User: The target is pyridoxamine 5'-phosphate oxidase: MIEINNLNNSKPYDLFQKYYDKACINKQSNVDAILVSSFNNLDNEVNSRFVNLKYIINNEWIFFSNYQSQKSKDFDTHNQIAANLYWNSIHLQIRIKANIFKTKKDFSDIHFKKRSHKKNILALSSMQSKTIDNYNSVVDNYNKALKLKENNLSRPEYWGGYSFIPYYFEFWSGNEYRLNKREVFENKDGLWNNYILQP

The starting nanobody is: QVQLQESGGGLVQAGGSLRLSCAASGYTSGIKLMGWYRQAPGKEREFVAAIARSGYARYADSVKGRFTISRDNAKNTVYLQMNSLKPEDTAVYYCAAGLYLDVLFMDYWGQGTQVTVSS

Here is the predicted structure of the unmutated complex.
Amino acid sequence: MIEINNLNNSKPYDLFQKYYDKACINKQSNVDAILVSSFNNLDNEVNSRFVNLKYIINNEWIFFSNYQSQKSKDFDTHNQIAANLYWNSIHLQIRIKANIFKTKKDFSDIHFKKRSHKKNILALSSMQSKTIDNYNSVVDNYNKALKLKENNLSRPEYWGGYSFIPYYFEFWSGNEYRLNKREVFENKDGLWNNYILQP
Amino acid sequence: QVQLQESGGGLVQAGGSLRLSCAASGYTSGIKLMGWYRQAPGKEREFVAAIARSGYARYADSVKGRFTISRDNAKNTVYLQMNSLKPEDTAVYYCAAGLYLDVLFMDYWGQGTQVTVSS
Repeated sequence: MIEINNLNNSKPYDLFQKYYDKACINKQSNVDAILVSSFNNLDNEVNSRFVNLKYIINNEWIFFSNYQSQKSKDFDTHNQIAANLYWNSIHLQIRIKANIFKTKKDFSDIHFKKRSHKKNILALSSMQSKTIDNYNSVVDNYNKALKLKENNLSRPEYWGGYSFIPYYFEFWSGNEYRLNKREVFENKDGLWNNYILQP
Repeated sequence: QVQLQESGGGLVQAGGSLRLSCAASGYTSGIKLMGWYRQAPGKEREFVAAIARSGYARYADSVKGRFTISRDNAKNTVYLQMNSLKPEDTAVYYCAAGLYLDVLFMDYWGQGTQVTVSS
């Protein structure tokens, strides 16, 4: 589930909240799974992966990651991203363009303390996106760390939050008649413009 | 604790209309969902309609197009406008409030108000 606090009062956020409630009531699986697409300006490559969206605070969308991962290398070279939510239970896709940055350290520290001990051990025992000889070594590293670690783990500097601020929303609604609705909101200079795209 | 007070029930002829109200009081800040359920004699309580804080509403198939749920978030009040009433709509109507967005799991219940639809 996404923790939504003090949600932005603009029209695209009102619409987002209505669709989020609809998705939850209709038992959408993995409602918090969001596809994040990033561009590495040094390698001239696009990379995509699902992350778990944890918070929306006003207009700031937050997930947590290893800062040494491939996605983090991409963000260091280019801070514009695309993101997608797909809620098939309500025939909805939400297409997002945003700018991304690291979340404030204090917020990341608070969230790390709330996480389960096992999740924090995994974060401390894995070099995300680096090669390893076999999967059994992944399990062995986790089990060794679980045996050795104290209950009161501190957040490592290489793990924390990413915040992105949407400036483009497209609400793509399908129906059984295939007359798909594509409603766009685009922020220019602090103002949301609204228009409809053809299917 | 949350207390729910229904009003607006009564007797009406088939084809008529009624408007139910439910005011929530007490510690209401955690309520995400409010709705209406009904129980006819000898039957299980069944879902009628629910509305989220955002205004998203869900209806049972048997009432779609005839009933409209709405809410006033400032007053913590939910309304059920019941049109084109049928004798089959006769039941005790219960207001409910939930801390989760799940119509199958409501945390607080009113005492109910009788709706009787005569043929």

Where does it sit?

Advisor: On the target helix spanning Q17 to N26, and the loop residue K27 just beyond. The binder approaches with A52, S54, Y56 and R58 in CDR2 and L101 and D102 in CDR3, numbered sequentially rather than by an antibody scheme. All structures and effects here are computed, not measured.

User: Binder S54 rests against target Q17 and K18 and hydrogen-bonds to D21. What is the predicted effect of S54T on binding?

Advisor: Negative. The mutant has no reliable pose, so its contacts are unknown. Threonine keeps the hydroxyl, but its extra methyl may crowd the helix.

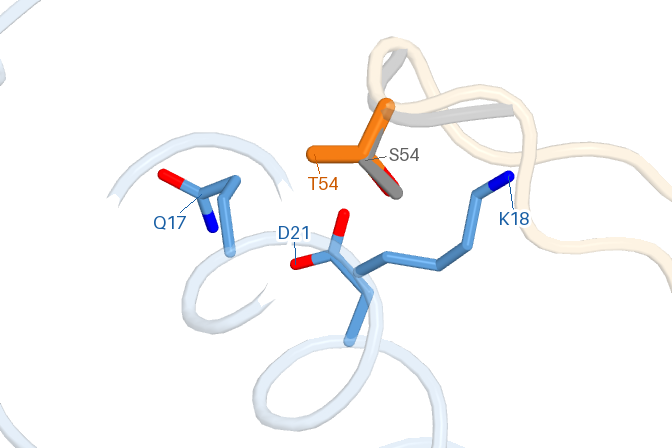
S54T is overlaid on the earlier pose near target Q17, K18 and D21, with the old side chain gray, the new one orange and target residues blue. In every panel, a dashed line is a polar contact in that particular model; the text counts only contacts that most of the models share.

User: Binder Y56 lies along target D21, K22 and I25 and hydrogen-bonds to N26. Does changing it along with that serine, as S54D+Y56F, leave binding intact?

Advisor: No, predicted binding suffers, and the placement is uncertain. Aspartate may repel target D21, and phenylalanine lacks the hydroxyl for N26, but this mutant cannot separate the two effects.

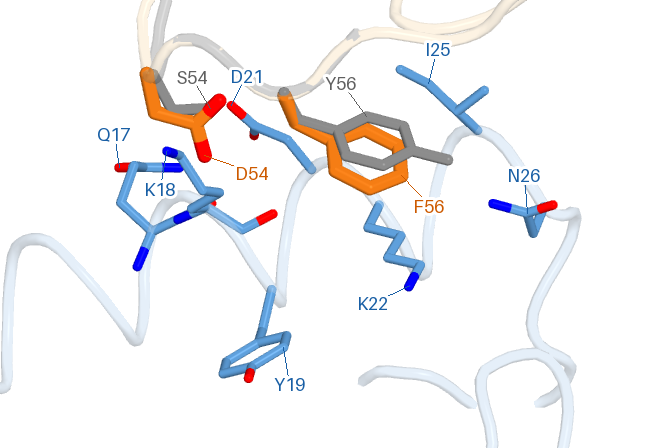
S54D+Y56F is overlaid on the earlier pose near target K18, D21, I25 and N26.

User: Claim: S54R, replacing the same serine beside target D21, binds about as well as the running best. True or false?

Advisor: False; it is predicted to bind worse, with no dependable pose. Arginine could in principle pair with D21, so the loss suggests that size matters more than charge here.

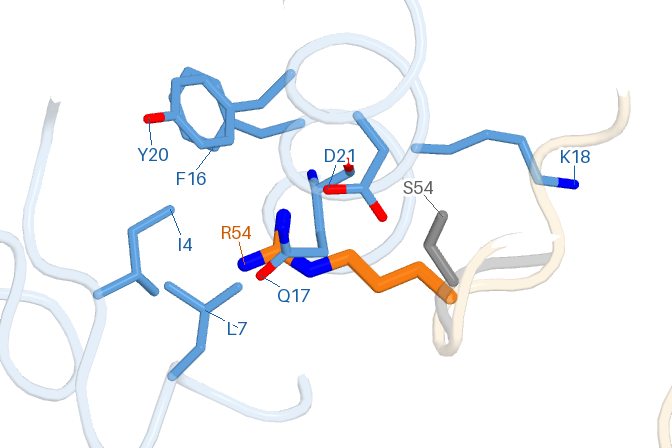
S54R is overlaid on the earlier pose near target Q17, K18, Y20 and D21.

User: Binder R58 hydrogen-bonds to the backbone of target I25. Is the R58K mutant a stronger binder than the running best?

Advisor: Yes, stronger in the prediction, and the edit is carried forward. K58 lies against I25 and hydrogen-bonds to target N26. The shorter side chain probably fits the helix end better while keeping the positive charge.

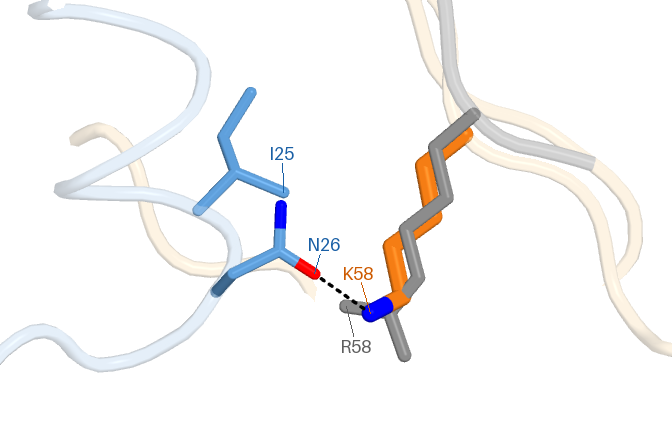
R58K is shown with target I25 and N26.

User: Binder A52 contacts target D21, while binder G55 grazes target K18. True or false: A52G+G55R would favor binding.

Advisor: False; it is expected to disfavor binding strongly, and no clear pose emerges. Losing the alanine methyl may remove support, or the loop may need glycine's flexibility at 55.

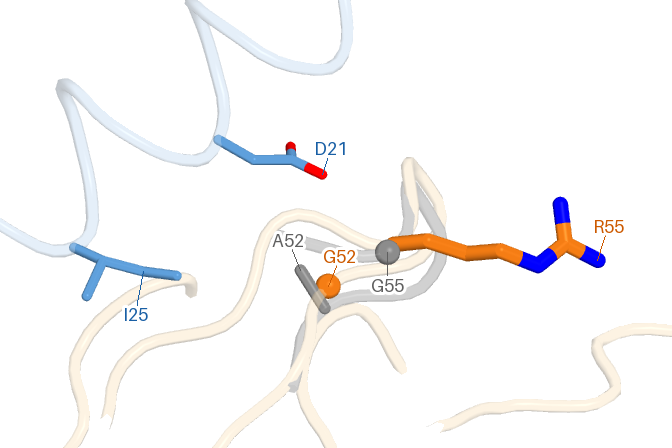
A52G+G55R is shown with target D21 and I25.

User: Binder L101 covers target D21, C24 and I25, sharing D21 and I25 with binder Y56. What is the effect of Y56I+L101D?

Advisor: Strongly negative, as modelled, with no trustworthy placement. Plausibly, the binder misses the tyrosine's ring and hydroxyl, and aspartate suits neither the nonpolar patch nor acidic D21. Neither edit can be singled out.

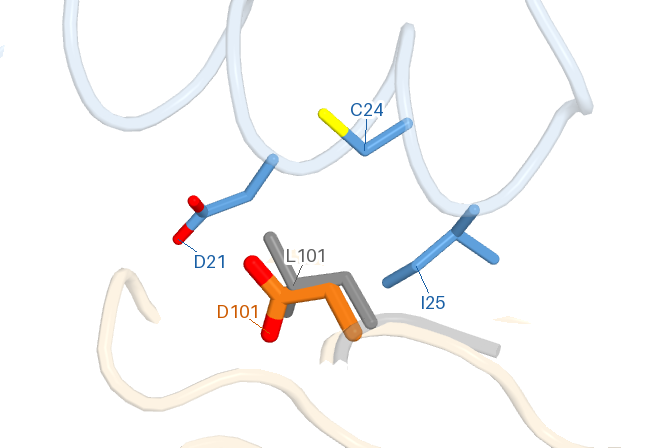
L101D is overlaid on the earlier pose near target D21, C24 and I25.

User: Does A52D, replacing the alanine against target D21, leave binding intact?

Advisor: No, it impairs predicted binding and leaves the pose unresolved. A larger, negative side chain probably both crowds and repels D21.

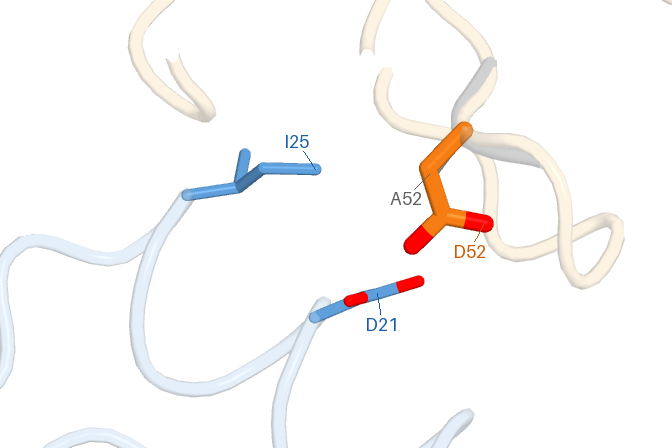
A52D is overlaid on the earlier pose near target D21 and I25.

User: Binder L104 only brushes target K27. Claim: the L104D mutant and the running best bind about equally. True or false?

Advisor: False; the mutant is predicted to bind far better. D104 forms a salt bridge with K27, apparently turning a marginal nonpolar contact into a useful charge pair. The running best is now R58K+L104D.

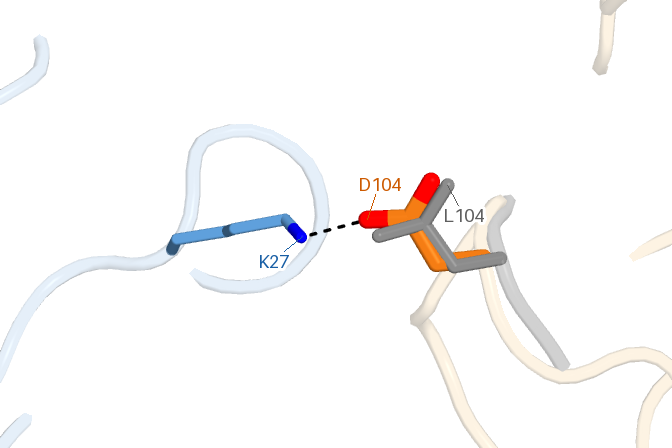
L104D is shown with target K27.

User: Binder V103 makes glancing contact with target I25. Is the V103I mutant a stronger binder?

Advisor: No, it is computed to be about equivalent, so valine stays. Isoleucine also just skims I25, suggesting that the extra carbon finds little to pack against.

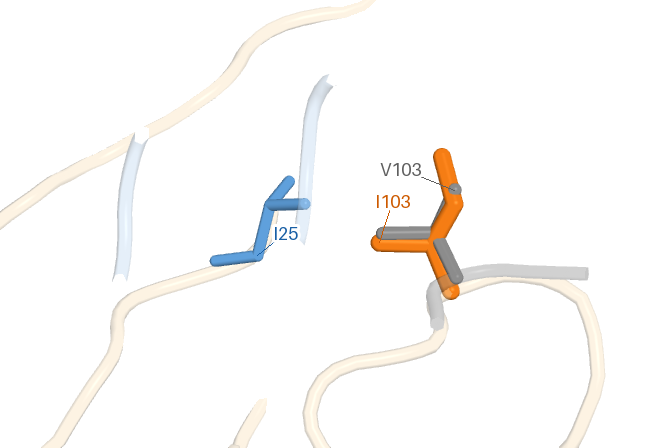
V103I is shown with target I25.

User: Binder R53 has no consistent target contact, and binder D104 pairs with target K27. True or false: R53H+D104R would favor binding.

Advisor: False; it is predicted to disfavor binding. H53 also lacks a steady partner, while R104 lies against K27, bringing positive charges together. Trading attraction for repulsion is the likely cause, though R53H may contribute.

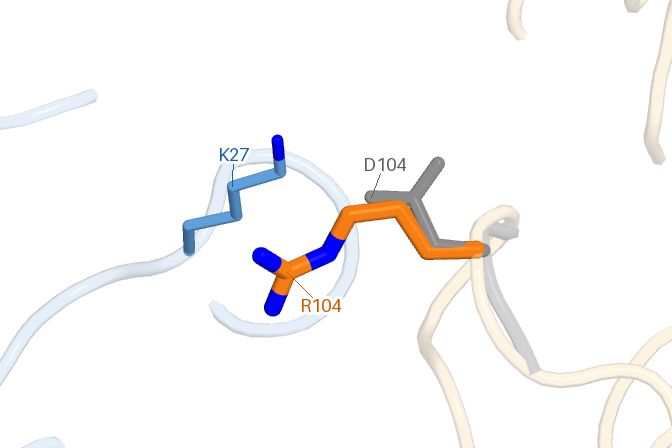
D104R is shown with target K27.

User: What is the effect of D104G, which changes only that partner of target K27?

Advisor: Negative, in the prediction. Glycine makes no lasting target contact, which supports the idea that the salt bridge itself is valuable.

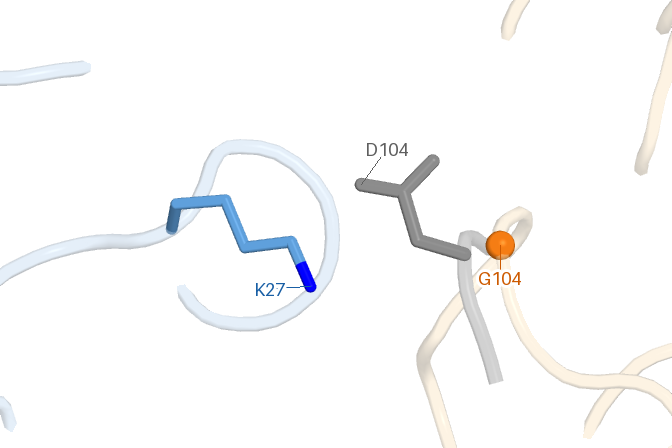
D104G is shown with target K27.

User: Binder S54 hydrogen-bonds to target D21, and binder L101 sits on target D21, C24 and I25. Does S54T+L101I leave binding intact?

Advisor: No, modelled binding falls sharply, and the new contacts cannot be read reliably. Both edits add branching next to the backbone, which may spoil a close fit. S54T is unfavorable alone in the starting design, but the share due to L101I is uncertain.

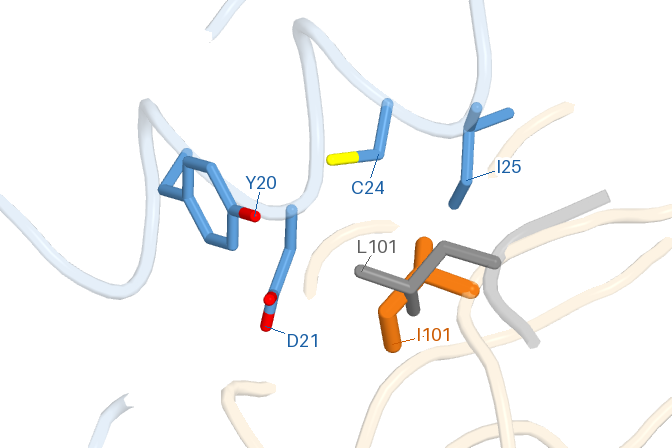
L101I is shown with target Y20, D21, C24 and I25.

User: Binder A52 and S54 both meet target D21. Claim: A52K+S54W binds about as well as the running best. True or false?

Advisor: False; it is predicted to bind far worse, without a settled pose. There is probably too little room for this much bulk, even though lysine's charge complements D21.

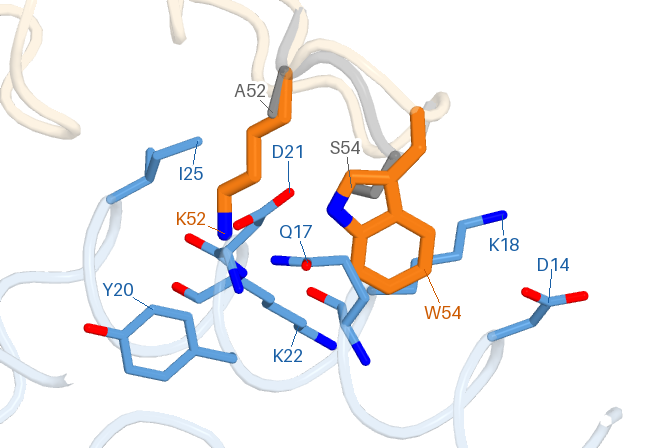
A52K+S54W is overlaid on the earlier pose near target Q17, K18, D21 and I25.

User: Binder Y56 touches target D21, K22 and I25 and hydrogen-bonds to N26. Does Y56F alone give a stronger binder?

Advisor: No, a far weaker one by prediction. The ring keeps its packing, but the bond to N26 disappears, as does the one from binder K58. The hydroxyl seems to organize the polar contacts at this end of the helix.

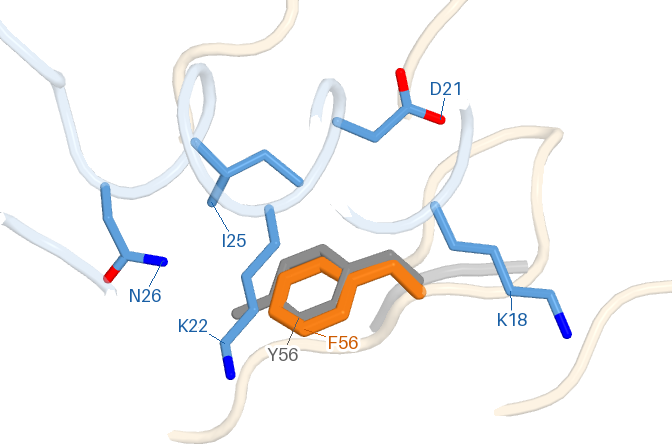
Y56F is shown with target D21, K22, I25 and N26.

User: Binder Y100 and F105, in CDR3, make no steady target contact. True or false: Y100R+F105N would favor binding.

Advisor: True, as predicted, and both edits join the running best. Neither new residue touches the target consistently, so the contacts do not explain the gain, and neither edit can take the credit alone.

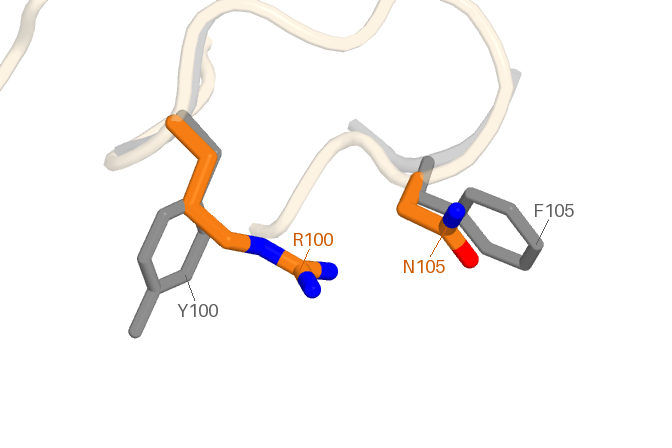
Y100R+F105N is shown with no target residue near enough to draw.

User: Binder K58 contacts target I25 and N26, and binder L101 covers target D21, C24 and I25. What is the effect of K58Y+L101F?

Advisor: Strongly negative in the prediction, with no convincing pose. The aromatic rings may be too bulky around I25, and the lysine's bond to N26 is given up. Their separate costs are unknown.

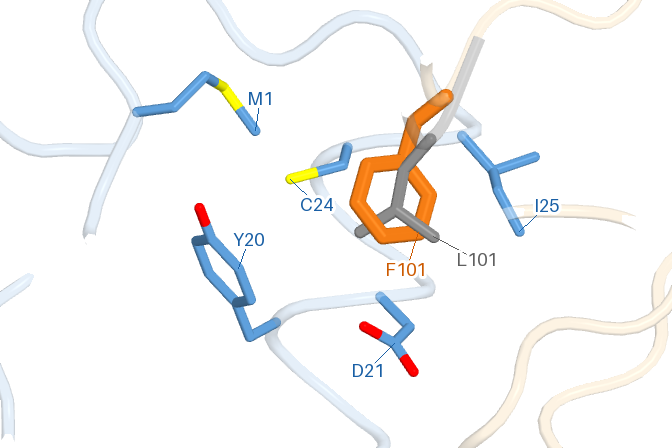
L101F is shown with target Y20, D21, C24 and I25.

User: Which design is best overall?

Advisor: R58K+Y100R+L104D+F105N, with this sequence: QVQLQESGGGLVQAGGSLRLSCAASGYTSGIKLMGWYRQAPGKEREFVAAIARSGYAKYADSVKGRFTISRDNAKNTVYLQMNSLKPEDTAVYYCAAGLRLDVDNMDYWGQGTQVTVSS

It is predicted to bind far better than the start, with moderate confidence in the interface. Binder L33 in CDR1 also rests on target I25, and the salt bridge to target K27 comes from binder D104 rather than D102.

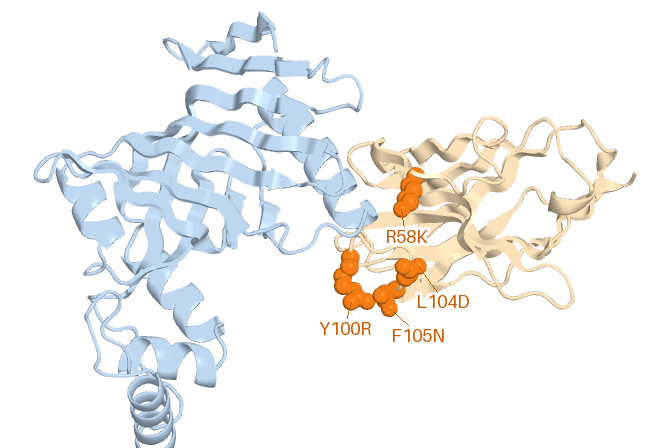
The whole final complex shows the target in pale blue, the binder in pale orange and the side chains that differ from the start as orange spheres.

User: What does this target want from a binder?

Advisor: The predictions favor small binder residues against target D21: alanine at 52 and a hydrogen-bonding serine at 54. They favor tyrosine at 56 and lysine at 58, both resting on target I25 and bonding to N26, and aspartate at 104 to pair with target K27. Leucine at 101 covers target C24 and I25 and looks worth keeping, though its replacements all come with other edits. Binder R100 and N105 are favored as a pair, for unclear reasons.

The predictions argue against added bulk or negative charge at binder positions 52 and 54, removing the hydroxyl at 56, and giving up the acidic side chain at 104.